User: The target is a DUF3299 domain-containing protein from Rhodobacterales.

Target sequence: MHRRHLLMTLPFLAAPALVRAAPGDADAPIKVRDLYTRARGFSDLAQARDGRRISVSGYMAPPLKAQSRFFVLTGRPMAVCPFCESDAEWIEDILPVQTKRIVDPVYYTVGIAARGVLNLGSFTDPETGFVGQMRLTDASFDN

Starting antibody Fv, with heavy (H:) and light (L:) chains each numbered sequentially and target residues left unprefixed: VH: DVQLQESGPSLVKPSQTLSLTCSVTGDSVSSGYWSWIRKFPGNRLEYMGFVYFGGIKFYNPSLKSRISITRDTSKNQYYLDLNSVTTEDTATYYCANGSLRYWGQGTLVTVSA VL: DIVLTQSPATLSVTPGNSVSLSCRASQSIESRLHWYQQKSHESPRLLIKYASTLESGIPSRFSGSGSGTDFTLSINSVETEDFGMYFCQQNLLMPFTFGGGTKLEIK

Computed backbone of the complex, before any changes:
Amino acid sequence: MHRRHLLMTLPFLAAPALVRAAPGDADAPIKVRDLYTRARGFSDLAQARDGRRISVSGYMAPPLKAQSRFFVLTGRPMAVCPFCESDAEWIEDILPVQTKRIVDPVYYTVGIAARGVLNLGSFTDPETGFVGQMRLTDASFDN
Amino acid sequence: DVQLQESGPSLVKPSQTLSLTCSVTGDSVSSGYWSWIRKFPGNRLEYMGFVYFGGIKFYNPSLKSRISITRDTSKNQYYLDLNSVTTEDTATYYCANGSLRYWGQGTLVTVSA
Amino acid sequence: DIVLTQSPATLSVTPGNSVSLSCRASQSIESRLHWYQQKSHESPRLLIKYASTLESGIPSRFSGSGSGTDFTLSINSVETEDFGMYFCQQNLLMPFTFGGGTKLEIK
């Protein structure tokens, strides 16, 4: 529980403000960084959700390969393909996403939610050659 | 001022693992990308893949999971392992940095019975 | 994979003349096209990065142009040391790919 420091303190919380999502939505998007510990291991949240369908918010990195069922979700917008430029800043908060259908790319500044089955452990994506430590499978996204 | 140098065997038998070392000076393998490229007889170049910190790598799918690229930051080296080689893997192998600006001298590896 | 097609395969030229080498991509690679020279028994040498930016230390007789799918390497007044192989390379999408090369030889 202690990794979840974002307490929704105030749906009871903020009168003026605002339109808020319905309370109690267990399917609310998780942030990419919530899947990692500071030591870059799997967080308690990631371990609890392994094998389960989750929703993760972030941004679509520029594509590695045209016409593939794969993209990388990043915790912040990245203007440069993290796999194509040696001088590009890498964002350590990434989540590989293996989609049901060929990805129709969105611009890297557009916030999206990726939905799929969380799989912990090393993998190689057969279409792109990406090697990672966790992924969403059977996934889709919307913006 | 970045220098890369390949080392390893020049002859490998079919079905064995081809193993090469790249020694880097003037930069650290713990930052940036570090690549392997090969050039076949007939001047065809193939990008094989890279290693990056944090367990992130790329392997060209054409190599069908036969490839492993690893590094040792304490030695400032990174490595190529190519499993189950055939005569079609005969090539000159180069290590290079991620931008492909700095290349090693290349090492010819012949796969022959 | 993005295919880069270089033409001609071989180009014979008398030193002092100017030449142009073509690289065509199978899809738009924006300006993410790079040119390399490789002489016999040497490793590739970067000449032009990002279609048109001359690499430090490369003579100004080399220049590059193009974007999208069609790219050109130009050599004004070819010198004897310019003979060898020329490769284009793209870094828009993985895997990075190379053209088949153009051999520049003395006529």

Model: Every structure and outcome here is computed, with no laboratory measurement behind it.

User: The first round pairs H:G55D with H:I56M in CDR-H2. What happens?

Model: The pair ranks far worse than the start. H:G55 only grazes V131 and Q133, while H:I56 rests against the hydrophobic F83, I94 and F130. The variant cannot be placed reliably, so either the new charge or the loss of that branched side chain could be responsible.

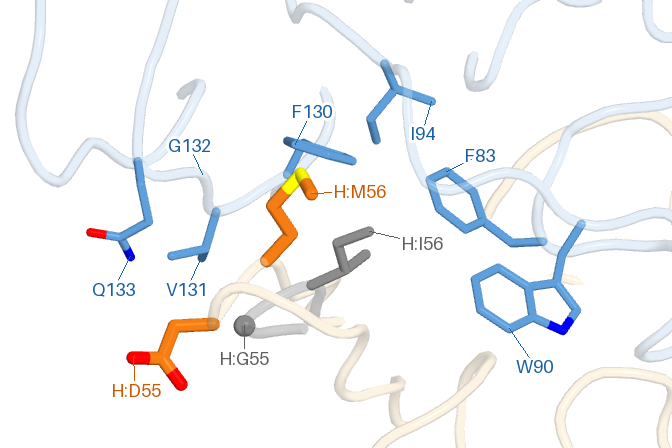
H:G55D and H:I56M near F83, I94, F130 and V131, with old side chains gray, new ones orange and target residues blue. The close-ups each come from a single predicted structure, whose polar contacts are dashed; the discussion ignores those that don't recur across predictions.

User: What about H:G54I, in the same loop?

Model: The modelled interaction gets stronger. Glycine merely brushes Q133, whereas isoleucine lies against R40. The added surface seems to outweigh a hydrogen bond lost between H:Y33 and the P82 backbone. This design becomes the incumbent.

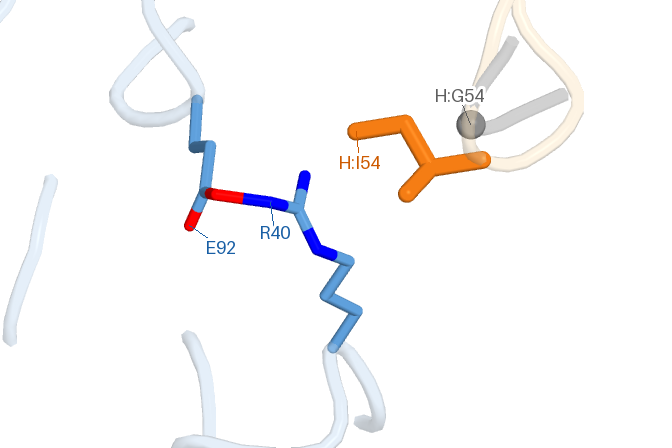
H:G54I with target residues R40 and E92.

User: And L:F96Y in CDR-L3?

Model: It is predicted to impair binding severely. L:F96 sits against C84, and the tyrosine variant has no dependable docked structure. Perhaps there is no room or polar partner for the extra hydroxyl.

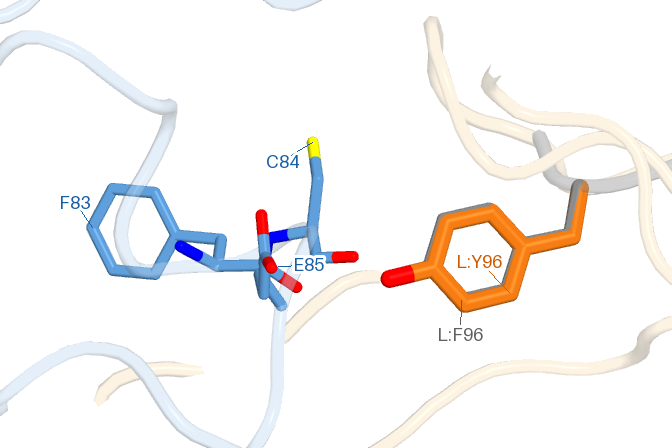
L:F96Y laid onto the earlier design's pose, beside F83, C84 and E85.

User: How does L:L93F fare, also in CDR-L3?

Model: It is a better predicted binder and takes over as incumbent. In the preceding design, leucine only skims the stretch from P63 to A66. The broader ring settles against L64, K65 and A66, probably filling that surface more fully. L:M94 also gains side-chain contact with L64, and L:D1 forms a salt bridge with K65, although L:R32 loses its bridge to E85.

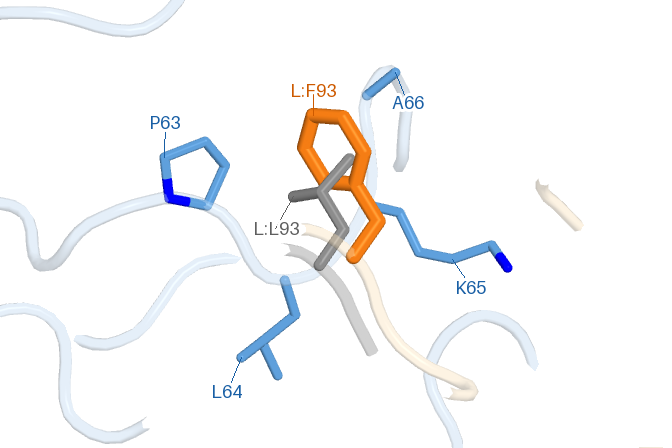
L:L93F alongside P63, L64, K65 and A66.

User: What do H:Y33R in CDR-H1 and H:F50W in CDR-H2 do together?

Model: They are predicted to be beneficial, and both are carried forward. H:Y33 touches P82 and W90 and hydrogen-bonds to the latter. Arginine instead lies along F83 and C84 and bonds to their backbone, a natural role for a long hydrogen-bond donor. H:W50 keeps the F83 contact with a larger ring. Neither substitution is tested alone, so the credit belongs to the pair.

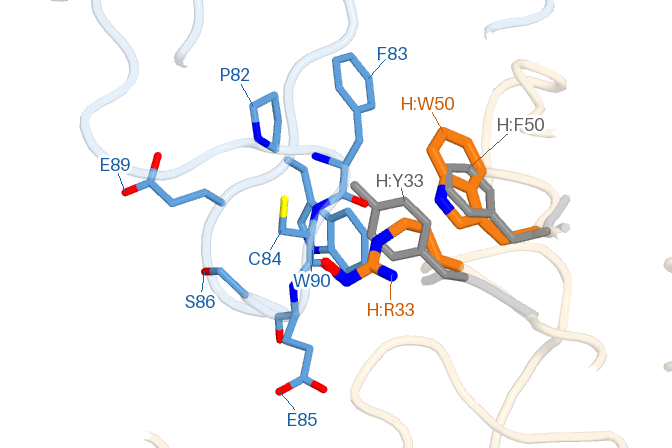
H:Y33R and H:F50W near P82, F83, C84 and W90.

User: Does L:P95V in CDR-L3 change anything?

Model: It is predicted to be neutral, so the incumbent stays. Proline has only a glancing contact with K65 and valine has no consistent one, suggesting that little rests on this side chain.

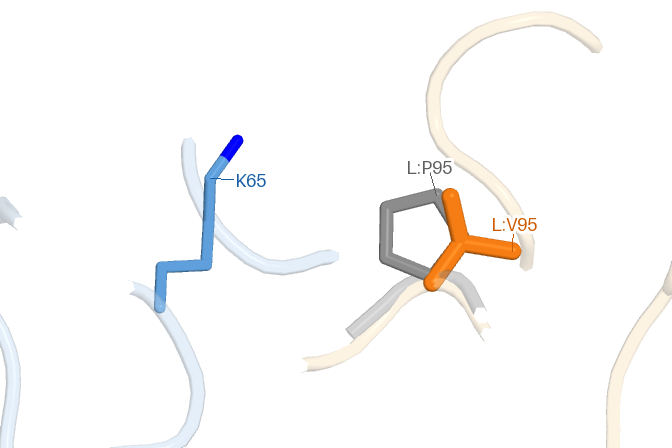
L:P95V near target residue K65.

User: Back in CDR-H2, what about H:I54L?

Model: It ranks about the same, and isoleucine is retained. In the incumbent, H:I54 now leans on E92, while leucine leans on R40. Either aliphatic shape seems able to find a surface here.

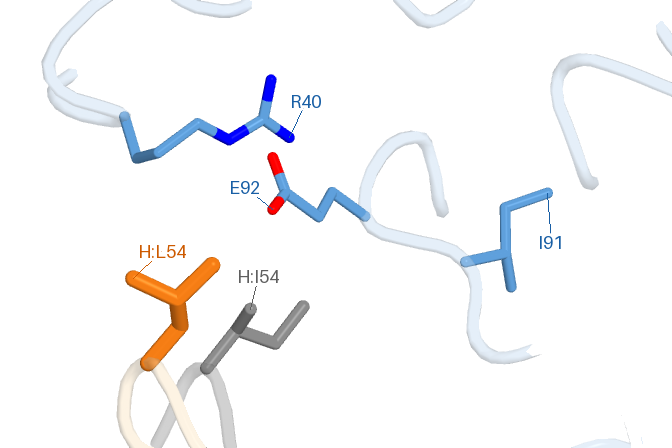
H:I54L with R40, I91 and E92.

User: And H:Y59W, further along that loop?

Model: The modelled interaction gets weaker. Both residues make a backbone hydrogen bond with G129 and touch V131, so the contacts do not explain the drop. Tyrosine stays.

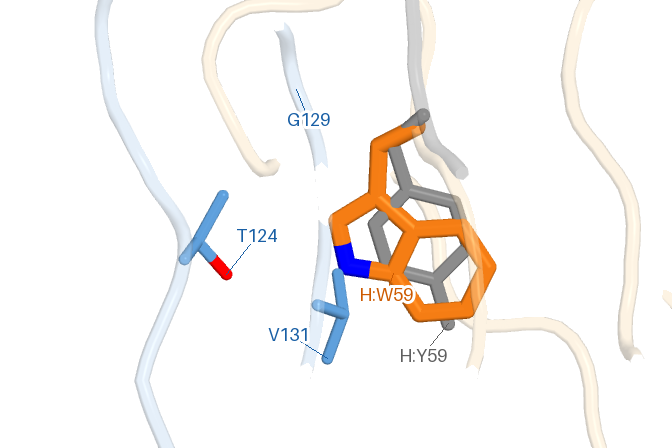
H:Y59W near T124, G129 and V131.

User: What comes of combining H:G55N and H:K57G in CDR-H2?

Model: Predicted binding is essentially unchanged, and neither is adopted. H:G55 has no lasting contact, while asparagine touches Q133 and gains a hydrogen bond to it involving the backbone. H:G57 loses lysine's side-chain contact with V131 but keeps the bond between their backbones. Gain and loss may cancel, or both may be minor.

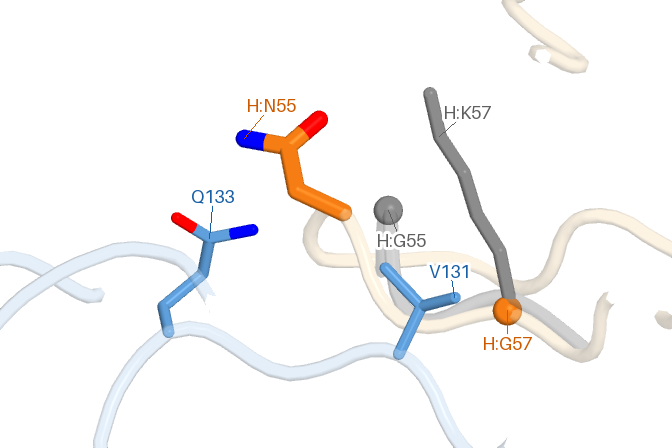
H:G55N and H:K57G beside V131 and Q133.

User: How about H:Y52G in CDR-H2 with L:N91D in CDR-L3?

Model: That makes a much poorer predicted binder. H:Y52 nestles against F83 and W90 and hydrogen-bonds to the I91 backbone, all of which glycine gives up. L:N91 lightly touches C84 and E85, and aspartate puts a negative charge close to the acidic E85. Lost packing and repulsion are both plausible causes.

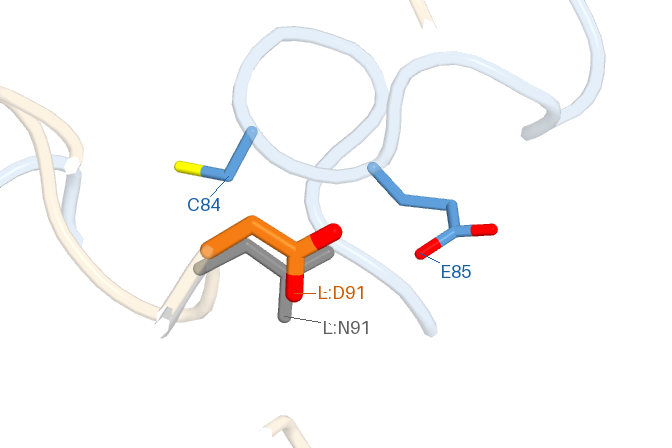
L:N91D next to C84 and E85.

User: What does H:K57Y do?

Model: It ranks far worse. Tyrosine keeps both the backbone bond and the side-chain contact with V131, so the contacts offer no explanation. Since glycine is tolerated alongside H:G55N, ring bulk seems a likelier problem than the loss of lysine's charge.

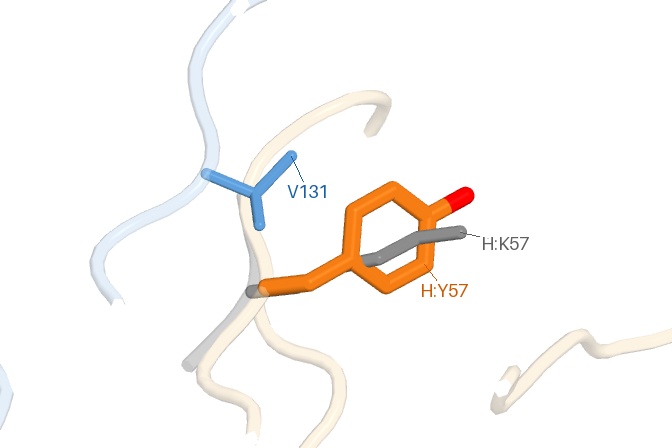
H:K57Y beside target residue V131.

User: And H:S99L in CDR-H3?

Model: This is predicted to be strongly deleterious. Serine makes no regular target contact in the incumbent. Leucine just reaches C84, while H:R33 loses its packing against F83. The larger side chain may crowd the arginine out of position.

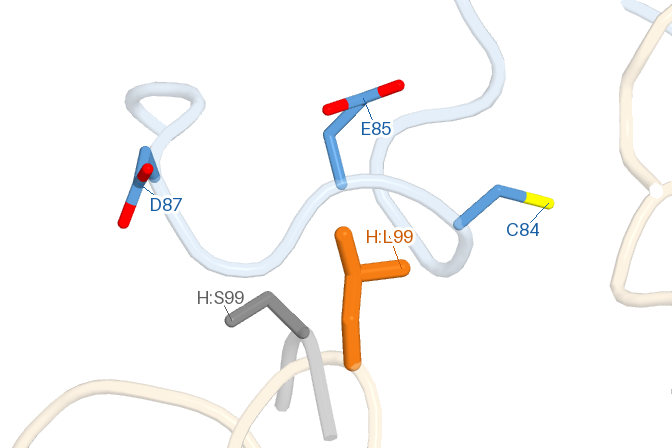
H:S99L near C84, E85 and D87.

User: What is the effect of L:H34N in CDR-L1?

Model: The ranking hardly moves, and histidine stays. Neither residue consistently reaches the target, which fits the lack of effect.

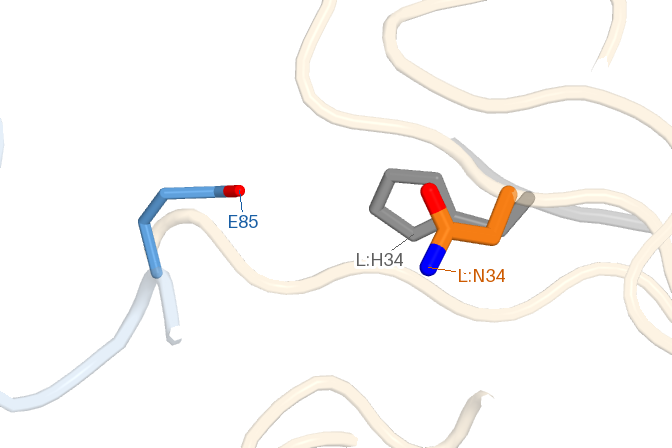
L:H34N with target residue E85.

User: Suppose H:Y52D is paired with L:N91S?

Model: Predicted binding is badly impaired, and no trustworthy arrangement of the complex emerges. Aspartate is a poor substitute for the ring that meets F83 and W90, while serine replaces a residue in only light contact with C84 and E85. That points toward H:Y52, but both rounds that alter it also alter L:N91, so the cause remains open.

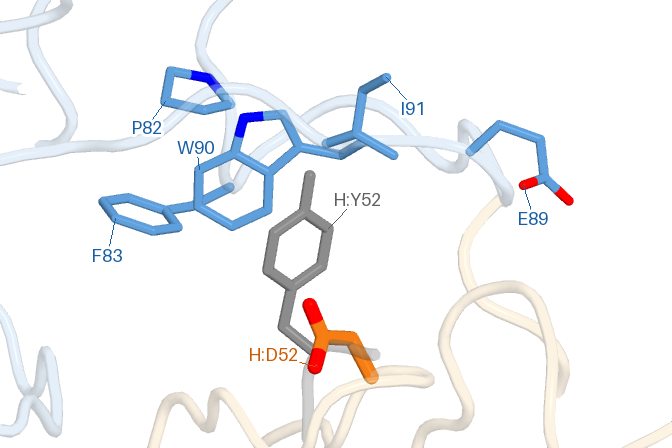
H:Y52D among P82, F83, E89, W90 and I91.

User: What about L:R32T in CDR-L1?

Model: Its predicted effect is neutral, and it is not kept. With its original salt bridge already gone, arginine only brushes C84 and E85. Threonine makes no sustained contact, but there is apparently little left to lose.

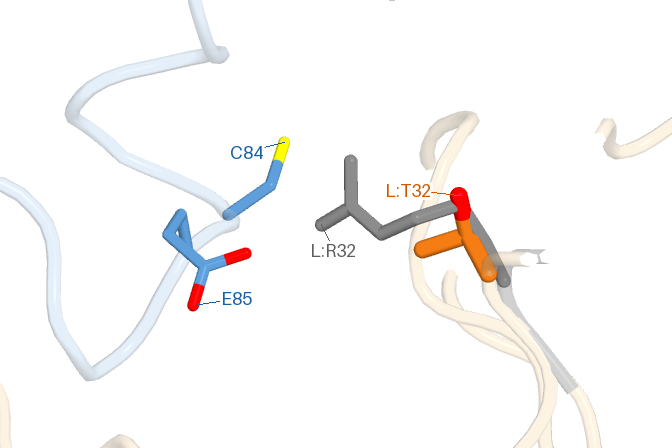
L:R32T near C84 and E85.

User: And L:E55I in CDR-L2?

Model: The modelled interaction holds level, leaving the incumbent in place. Neither side chain engages the target, so swapping a charge for a hydrophobic group seems to matter little here.

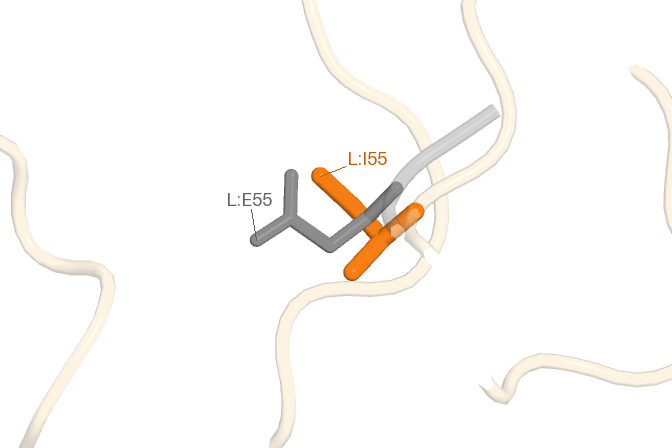
L:E55I, with no target residue close enough to be drawn.

User: Which design comes out best overall?

Model: The one carrying H:Y33R, H:F50W, H:G54I and L:L93F. It ranks far better than the start, and its interface is predicted with confidence.

Its sequence is: VH: DVQLQESGPSLVKPSQTLSLTCSVTGDSVSSGRWSWIRKFPGNRLEYMGWVYFIGIKFYNPSLKSRISITRDTSKNQYYLDLNSVTTEDTATYYCANGSLRYWGQGTLVTVSA VL: DIVLTQSPATLSVTPGNSVSLSCRASQSIESRLHWYQQKSHESPRLLIKYASTLESGIPSRFSGSGSGTDFTLSINSVETEDFGMYFCQQNLFMPFTFGGGTKLEIK

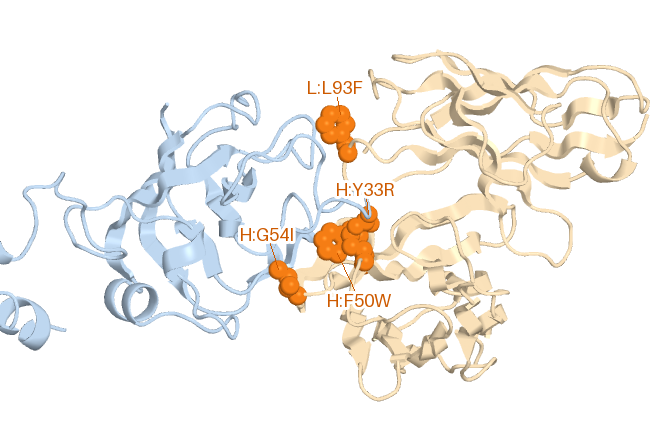
The whole final complex, with the target pale blue, the binder pale orange and side chains that differ from the start as orange spheres.

User: So what does this target want from a binder?

Model: The predictions favor aromatic cover around F83, C84 and W90, supplied by H:W50, H:Y52, H:F53 and L:F96, with H:R33 bonding to the backbone of F83 and C84. They also favor isoleucine or leucine at H:54, near R40 and E92.

Along T128 to V131, the modelled interface relies on backbone hydrogen bonds from H:K57 and H:Y59, with H:F58 and H:P61 resting nearby and H:I56 covering I94 and F130. At L64 to A66, the predictions prefer phenylalanine to leucine at L:93, supported by backbone bonds from L:M94 and a salt bridge from L:D1 to K65.

They disfavor tyrosine at H:57 or L:96, tryptophan at H:59 and leucine in place of the small H:S99, even though each adds only bulk or a polar group to an existing site. Replacing H:Y52 or H:I56, or adding aspartate at H:55 or L:91, also looks risky, though that evidence comes only from paired substitutions. The changes tried at L:32, L:34, L:55 and L:95 make little predicted difference.